Interviewer: The target is the molybdopterin synthase sulfur carrier subunit from Chloroflexota: MNTQSNESKPANNRLDNYDSVTIELFGTARLLAGKNKISITYDNPTHLWELLRKLADIEPKLVGIVISNDRNSLTKSFILNLNGDRFVTDMNEVVVSGDNVLIFSSQSGG

The starting nanobody, numbered sequentially, is: QVQLVESGGGLVQVGGSLRLSCVVSGSVSRMFLMGWYRQAPGKRREMVADIFGDGNTDYAGSVKGRFTISRDNAKKTSYLQMNNVKPEDTGVYYCRLLSGRDYWGQGTQVTVSS

Predicted starting complex, target first:
Amino acid sequence: MNTQSNESKPANNRLDNYDSVTIELFGTARLLAGKNKISITYDNPTHLWELLRKLADIEPKLVGIVISNDRNSLTKSFILNLNGDRFVTDMNEVVVSGDNVLIFSSQSGG
Amino acid sequence: QVQLVESGGGLVQVGGSLRLSCVVSGSVSRMFLMGWYRQAPGKRREMVADIFGDGNTDYAGSVKGRFTISRDNAKKTSYLQMNNVKPEDTGVYYCRLLSGRDYWGQGTQVTVSS
């Protein structure tokens, strides 16, 4: 049984998931942050670059290694997958509540 | 249709060894990351080990030095060698594949007994 529920949960988005995005960190990013998952909340739909700025505020150890020094992108050594569906390079992409952002080392993509 | 099938779970004595396997069936483009996660009763699912397409690995601190993840790309299989098992290793072990999409297996029970 895949314990990731596939069934809709009509009430879960009203309070517990108010405008939030989950960031999952792998490898070096996980080690630097000391955790593999971070939930980020905000009032409105946001862009990936805005999400990265919030991540940098929460986990400043990622800046300069995972997150670029200007906080608008990932460093060349890291890549981002959206929702387990696709890899993304355009940090102007919009993310919405319930989205999952996965961050890994680009060398791990093989 | 892609499916992940775990095998090798079961009963193992404290200090013993067990090897889990996960075979990917179906057509996948790239096996970017294969991983093992586990869930003990009453606990959240936790990362155990990840292995990337280039062979690099990452381990949870609780298993580092005792467990080894490996993969055979030709057989589309990942392995988790569990050595020197402890009671806290008991749980359901799930295989994960990220190939552009994120796939999970159904899980295999590992029970560590004295």
């Amino acid at each position: 049984m895949n314990t990731q529920s596939n069934e809709s949960k009509p009430a879960n988005n009203r309070l517990d998931n108010y405008d939030s995005v989950t960031i999952e960190l792998f490898g070096t990013a996980r080690l630097l942050a000391g955790k593999n998952k971070i939930s980020i909340t905000y009032d409105n739909p946001t862009h990936l670059w805005e999400l990265l700025r919030k991540l940098a505020d929460i986990e400043p150890k990622l800046v300069g290694i995972v997150i670029s020094n200007d906080r608008n992108s990932l460093t060349k050594s890291f890549i981002l997958n959206l929702n387990g569906d696709r890899f993304v390079t355009d940090m102007n992409e919009v993310v919405v509540s319930g989205d999952n952002v996965l961050i890994f080392s680009s060398q791990s993509g093989g | 249709q892609v499916q992940l099938v775990e095998s090798g779970g079961g009963l193992v004595q404290v200090g013993g060894s067990l090897r889990l396997s996960c075979v990917v069936s179906g057509s996948v483009s790239r096996m970017f990351l294969m991983g093992w996660y586990r869930q003990a009763p009453g606990k959240r699912r936790e990362m155990v080990a990840d292995i990337f397409g280039d062979g690099n690995t990452d381990y949870a601190g609780s298993v580092k030095g005792r467990f080894t993840i490996s993969r055979d790309n030709a057989k589309k299989t990942s392995y988790l060698q569990m050595n020197n098992v402890k009671p806290e290793d008991t749980g359901v072990y799930y295989c994960r594949l990220l190939s552009g999409r994120d796939y999970w297996g159904q899980g295999t029970q590992v029970t560590v007994s004295s």

Designer: All structures and binding changes here come from a model's predictions for each variant, not from measurements.

Interviewer: Does the nanobody's Gly100→Arg retain, exceed or fall short of the starting design's predicted binding?

Designer: It falls short. Gly100, in CDR3, makes a backbone hydrogen bond with the target's Asp85. Arginine yields no reliable pose, perhaps because this loop needs glycine's flexibility.

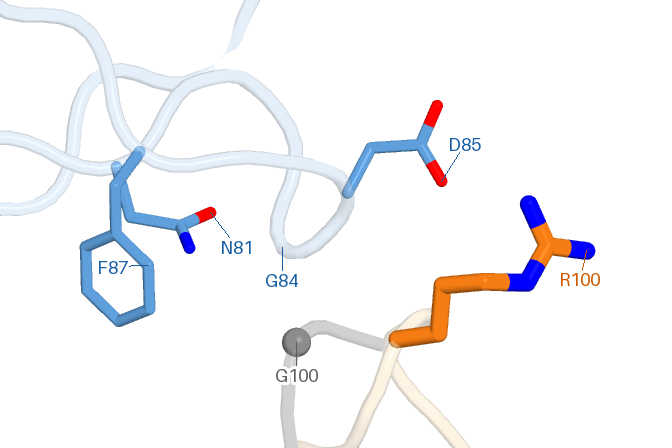
Gly100→Arg near target Gly84 and Asp85, with the old side chain gray, the new orange and target residues blue. Each close-up shows one of several predicted models, with close polar atoms joined by dashes; some don't hold up in repeat predictions, and the text doesn't count them.

Interviewer: Is Leu33→Gly in CDR1 a predicted upgrade?

Designer: No, a downgrade. Leu33 rests against the target's Phe26. Glycine leaves the pose uncertain, plausibly because it removes hydrophobic cover from that ring.

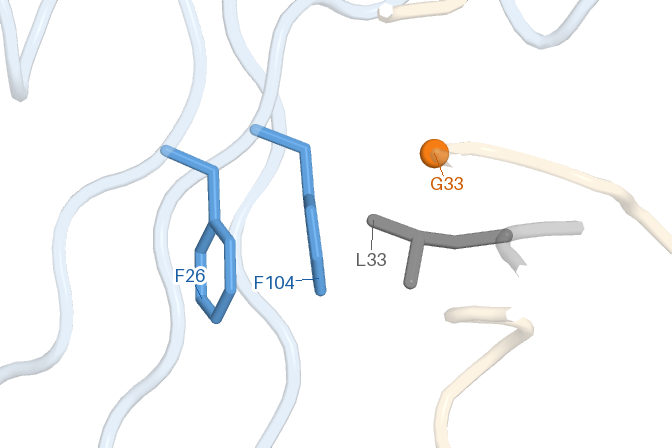
Leu33→Gly near target Phe26 and Phe104.

Interviewer: With only Arg96→Val in CDR3, would predicted binding stay the same?

Designer: No, it would decrease. Arg96 forms a salt bridge with the target's Glu24 and touches its Phe26. Short, uncharged valine cannot make that bridge, and no dependable pose emerges.

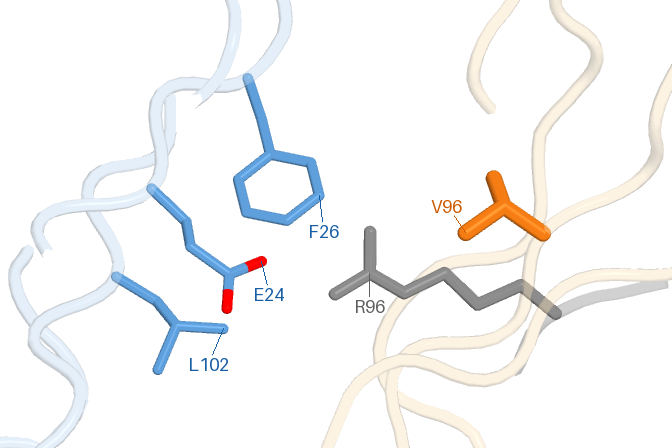
Arg96→Val near target Glu24 and Phe26.

Interviewer: Does Asn56→Gly in CDR2 make the modelled association less stable?

Designer: No, more stable, so this candidate becomes the parent, the design that further substitutions build on. Neither residue holds a steady contact, so the effect seems indirect. The pose shifts: binder Phe32 trades target Ile79 and Phe87 for Asn81 and Gly84, binder Phe52 gains target Phe26, and binder Asp58 stops packing against target Gly27.

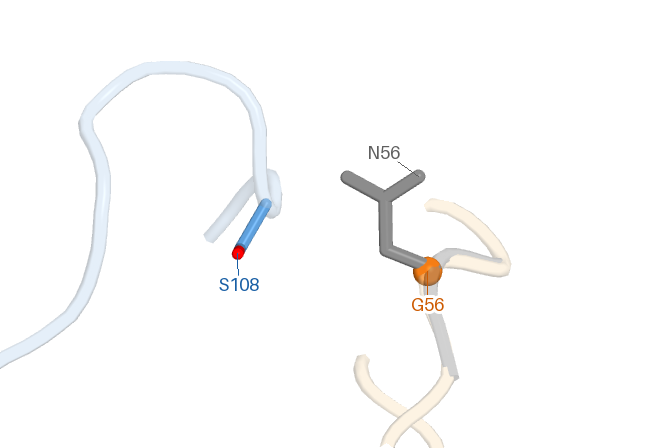
Asn56→Gly near target Ser108.

Interviewer: How does Gly100→Arg compare with this parent?

Designer: It falls far short in predicted binding. Gly100 now bonds to the backbone of target Asn83, and arginine again leaves the pose unresolved.

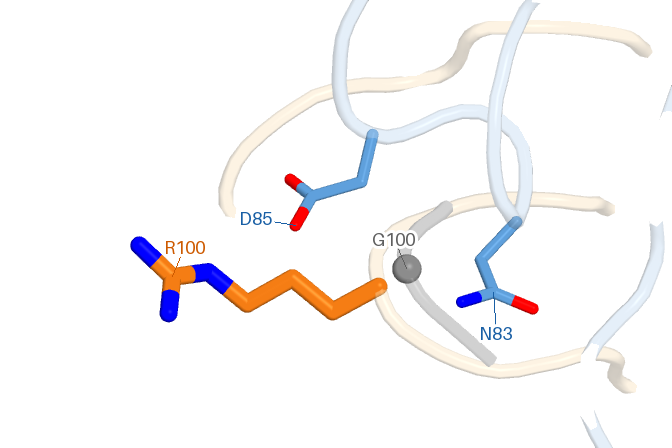
Gly100→Arg near target Asn83 and Asp85.

Interviewer: Are Leu98→Val and Asp102→Phe, both in CDR3, an upgrade?

Designer: No, a large predicted downgrade. Leu98 lies against target Asn83, Gly84 and Leu102, while Asp102 grazes target Asn100. No convincing pose forms. Valine's shorter reach or phenylalanine's bulk could be responsible.

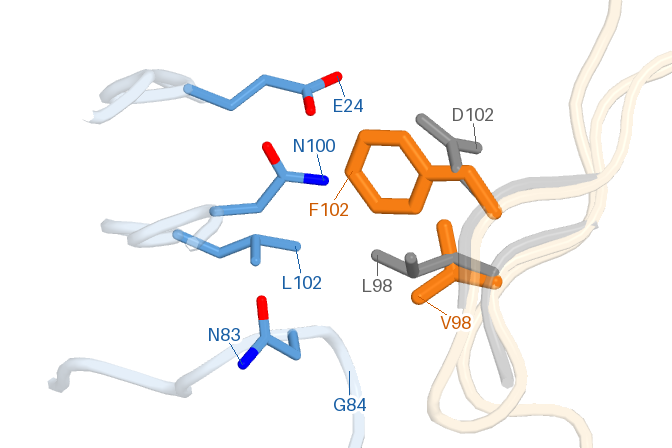
Leu98→Val and Asp102→Phe near target Asn83, Asn100 and Leu102.

Interviewer: Would Arg101→Lys alone leave predicted binding unchanged?

Designer: Yes, roughly, and the parent stays. This CDR3 arginine only brushes target Asn83, and lysine keeps the charge without a lasting contact. Binder Arg30 gains a hydrogen bond to target Asp85's backbone and binder Phe52 meets target Phe104, to no clear benefit.

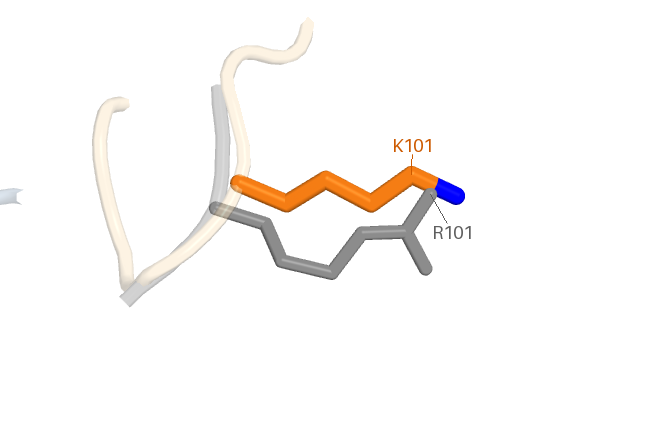
Arg101→Lys, with no target residue close enough to show.

Interviewer: Does Phe52→Ser in CDR2 destabilize the modelled association?

Designer: Yes. Phe52 sits against the target's Phe26. Small, polar serine gives no trustworthy pose, suggesting that the aromatic contact matters.

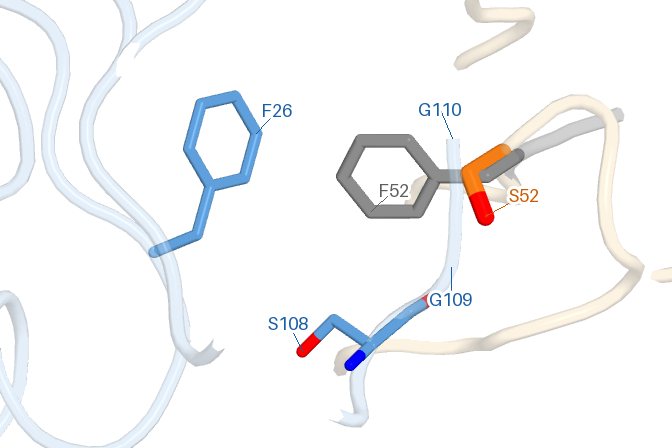
Phe52→Ser near target Phe26 and Gly109.

Interviewer: Do Asp54→Asn in CDR2 and Ser99→Gly in CDR3 match, exceed or trail the parent?

Designer: They exceed its predicted binding, and both carry forward. Asn54 keeps aspartate's hydrogen bond to target Gly109's backbone but packs against Gly110 instead of Gly109. Gly99 skims target Gly84 as well as Asn83. The pose shifts, and binder Arg30 gains packing and a hydrogen bond at target Asp85. Shedding charge near the target's C-terminus or loosening CDR3 might help, but neither substitution is isolated.

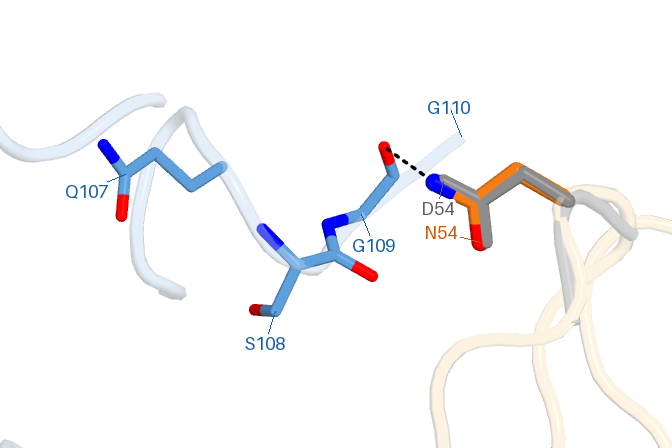
Asp54→Asn near target Gly109 and Gly110.

Interviewer: Is Phe32→Tyr in CDR1 with Phe52→Thr an upgrade?

Designer: No, a steep predicted downgrade, with no credible pose. Phe32 nestles among target Asn81, Gly84, Leu102 and Phe104, where a hydroxyl may not fit. Threonine also removes the ring facing target Phe26, so the blame is unclear.

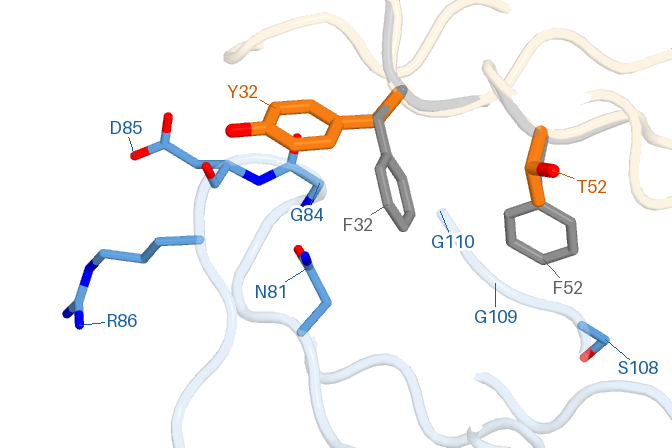
Phe32→Tyr and Phe52→Thr near target Asn81, Gly84 and Gly109.

Interviewer: If Asp58→Tyr in CDR2 were the only difference, would predicted binding hold?

Designer: No, it would drop sharply. Asp58 forms a salt bridge with target Arg30 and a hydrogen bond to target Gly27's backbone. Tyrosine gives no reliable pose, probably because a compact, negative side chain suits this spot.

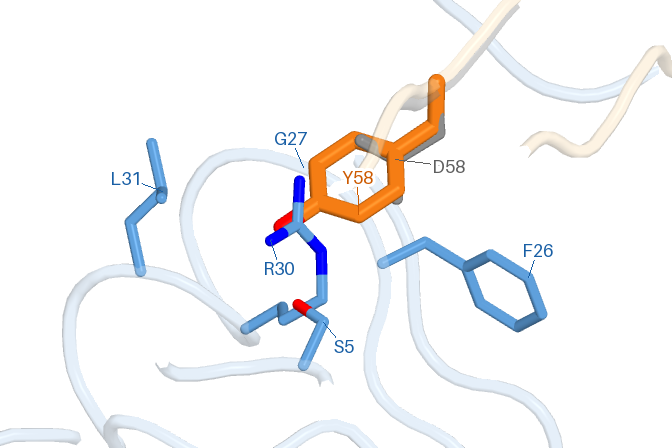
Asp58→Tyr near target Gly27 and Arg30.

Interviewer: Does Asp102→Tyr make the modelled association less stable?

Designer: Yes, much less. Asp102 has no persistent contact in this parent, yet tyrosine leaves the pose uncertain. The contacts don't explain this.

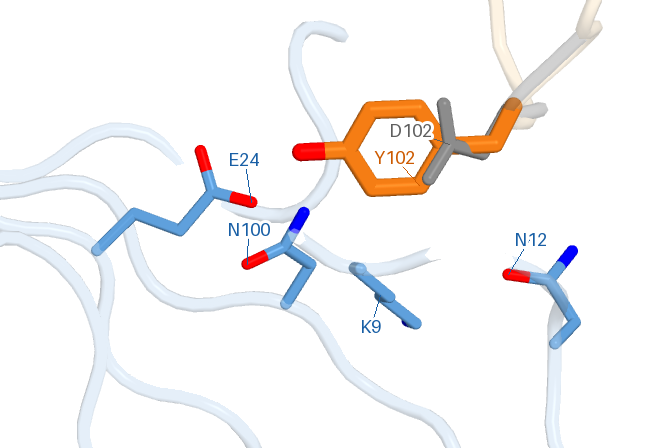
Asp102→Tyr near target Glu24 and Asn100.

Interviewer: Where does Asn54→Asp with Asp102→Gly stand against the parent?

Designer: Far below it in predicted binding, without a dependable pose. Asn54 engages target Gly109 and Gly110, while Asp102 has no steady partner. Either substitution could be costly, though every candidate replacing Asp102 so far fares badly.

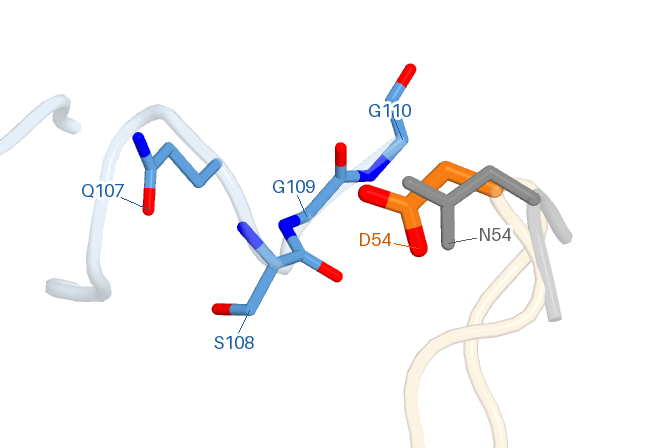
Asn54→Asp near target Gly109 and Gly110.

Interviewer: Is Phe52→Leu with Gly56→Thr an upgrade?

Designer: No, a predicted downgrade. The pose shifts, and Leu52 meets target Phe104, whereas phenylalanine met Phe26. Thr56 just grazes target Ser108, where glycine had no steady contact. Losing the ring may hurt, but the substitutions aren't separated.

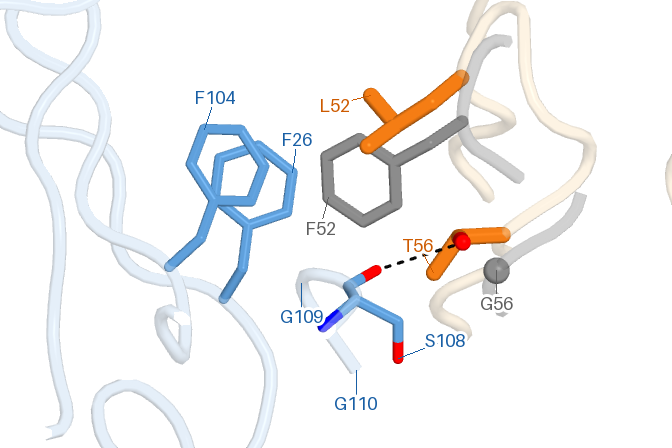
Phe52→Leu and Gly56→Thr near target Phe26, Phe104 and Ser108.

Interviewer: With Gly56→Arg and Asp58→Asn, would predicted binding stay the same?

Designer: No, it would fall greatly, and the pose is unresolved. Asparagine lacks the charge that pairs Asp58 with target Arg30. Arginine also adds bulk and positive charge where Gly56 had no partner, so both could contribute.

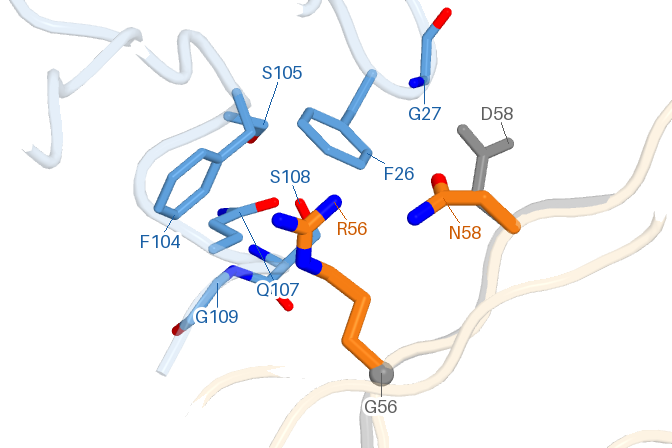
Gly56→Arg and Asp58→Asn near target Phe26, Gly27 and Ser108.

Interviewer: Does Gly100→Ala destabilize the modelled association?

Designer: Yes, severely. Gly100 bonds to target Asn83's backbone, and even an added methyl leaves no convincing pose. Together with the arginine results, this suggests a need for glycine's backbone angles or tiny size.

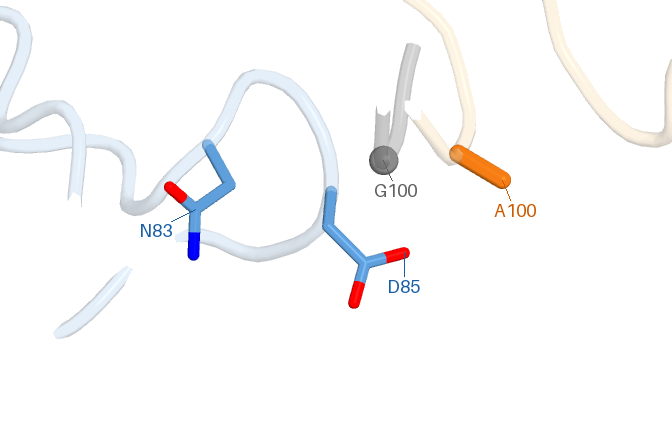
Gly100→Ala near target Asn83 and Asp85.

Interviewer: Does Phe32→Leu with Gly100→Arg retain, exceed or fall short of the parent's predicted binding?

Designer: It falls far short, with no trustworthy pose. Leucine removes the ring beside target Leu102 and Phe104, and arginine replaces the glycine bonded to target Asn83. Arg100 already does poorly alone, so this says little about leucine.

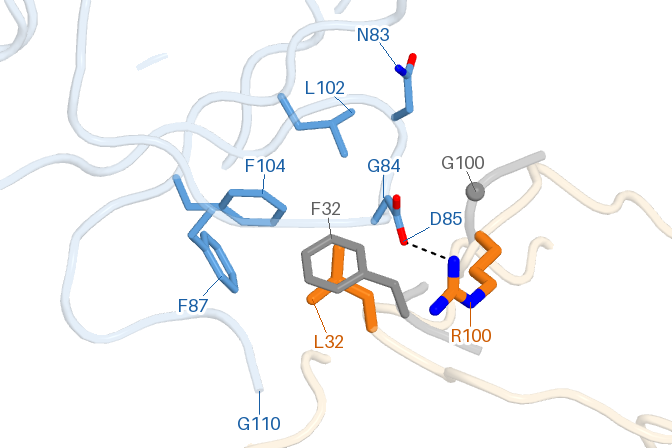
Phe32→Leu and Gly100→Arg near target Asn83, Leu102 and Phe104.

Interviewer: Is Asp50→Val with Gly56→Thr, both in CDR2, an upgrade?

Designer: Yes, a large predicted upgrade, and both are kept. Val50 packs against target Phe26 as aspartate did, but a hydrophobic side chain probably suits that ring better. Unlike glycine, Thr56 hydrogen-bonds to target Gly109's backbone. The pose shifts, bringing binder framework residue Met47 against target Phe26 and Asn36, and binder Asp102 into a hydrogen bond with target Asn100. Neither substitution earns sole credit, and Thr56 also appears in the poorer Leu52 candidate.

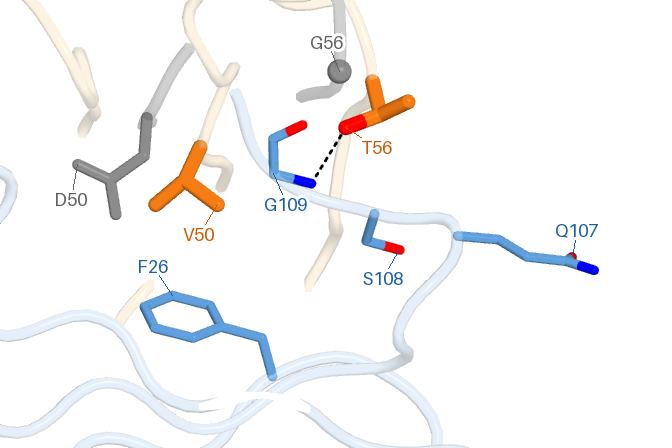
Asp50→Val and Gly56→Thr near target Phe26 and Gly109.

Interviewer: Which design is best overall?

Designer: That last candidate, with Val50, Asn54, Thr56 and Gly99. Its interface is modelled confidently, and its predicted binding is far better than the start's. Its sequence is: QVQLVESGGGLVQVGGSLRLSCVVSGSVSRMFLMGWYRQAPGKRREMVAVIFGNGTTDYAGSVKGRFTISRDNAKKTSYLQMNNVKPEDTGVYYCRLLGGRDYWGQGTQVTVSS

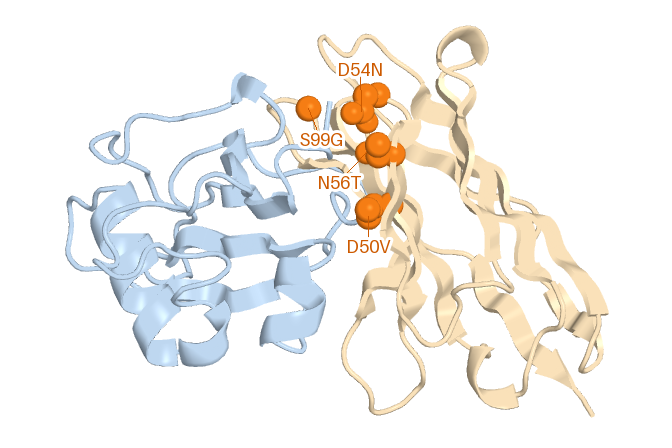
The final complex, target pale blue and binder pale orange, with side chains that differ from the start as orange spheres.

Interviewer: What does this target want from a binder?

Designer: The predictions favor hydrophobic cover for target Phe26, supplied by binder Leu33, Met47, Val50 and Phe52. They also favor binder Phe32 and Leu98 on the patch around target Gly84 and Leu102, although those are only changed in pairs.

Among polar contacts, they favor binder Asp58 opposite target Arg30, binder Arg96 opposite target Glu24, and glycine at binder position 100 against target Asn83's backbone. In the best design, the neutral hydrogen-bonding residues Asn54 and Thr56 hold the backbone of the target's tail, and binder Asp102 reaches target Asn100.

They argue against shrinking binder Leu33 or Phe52, removing either salt bridge, adding a side chain to Gly100, or replacing Asp102, especially with an aromatic residue.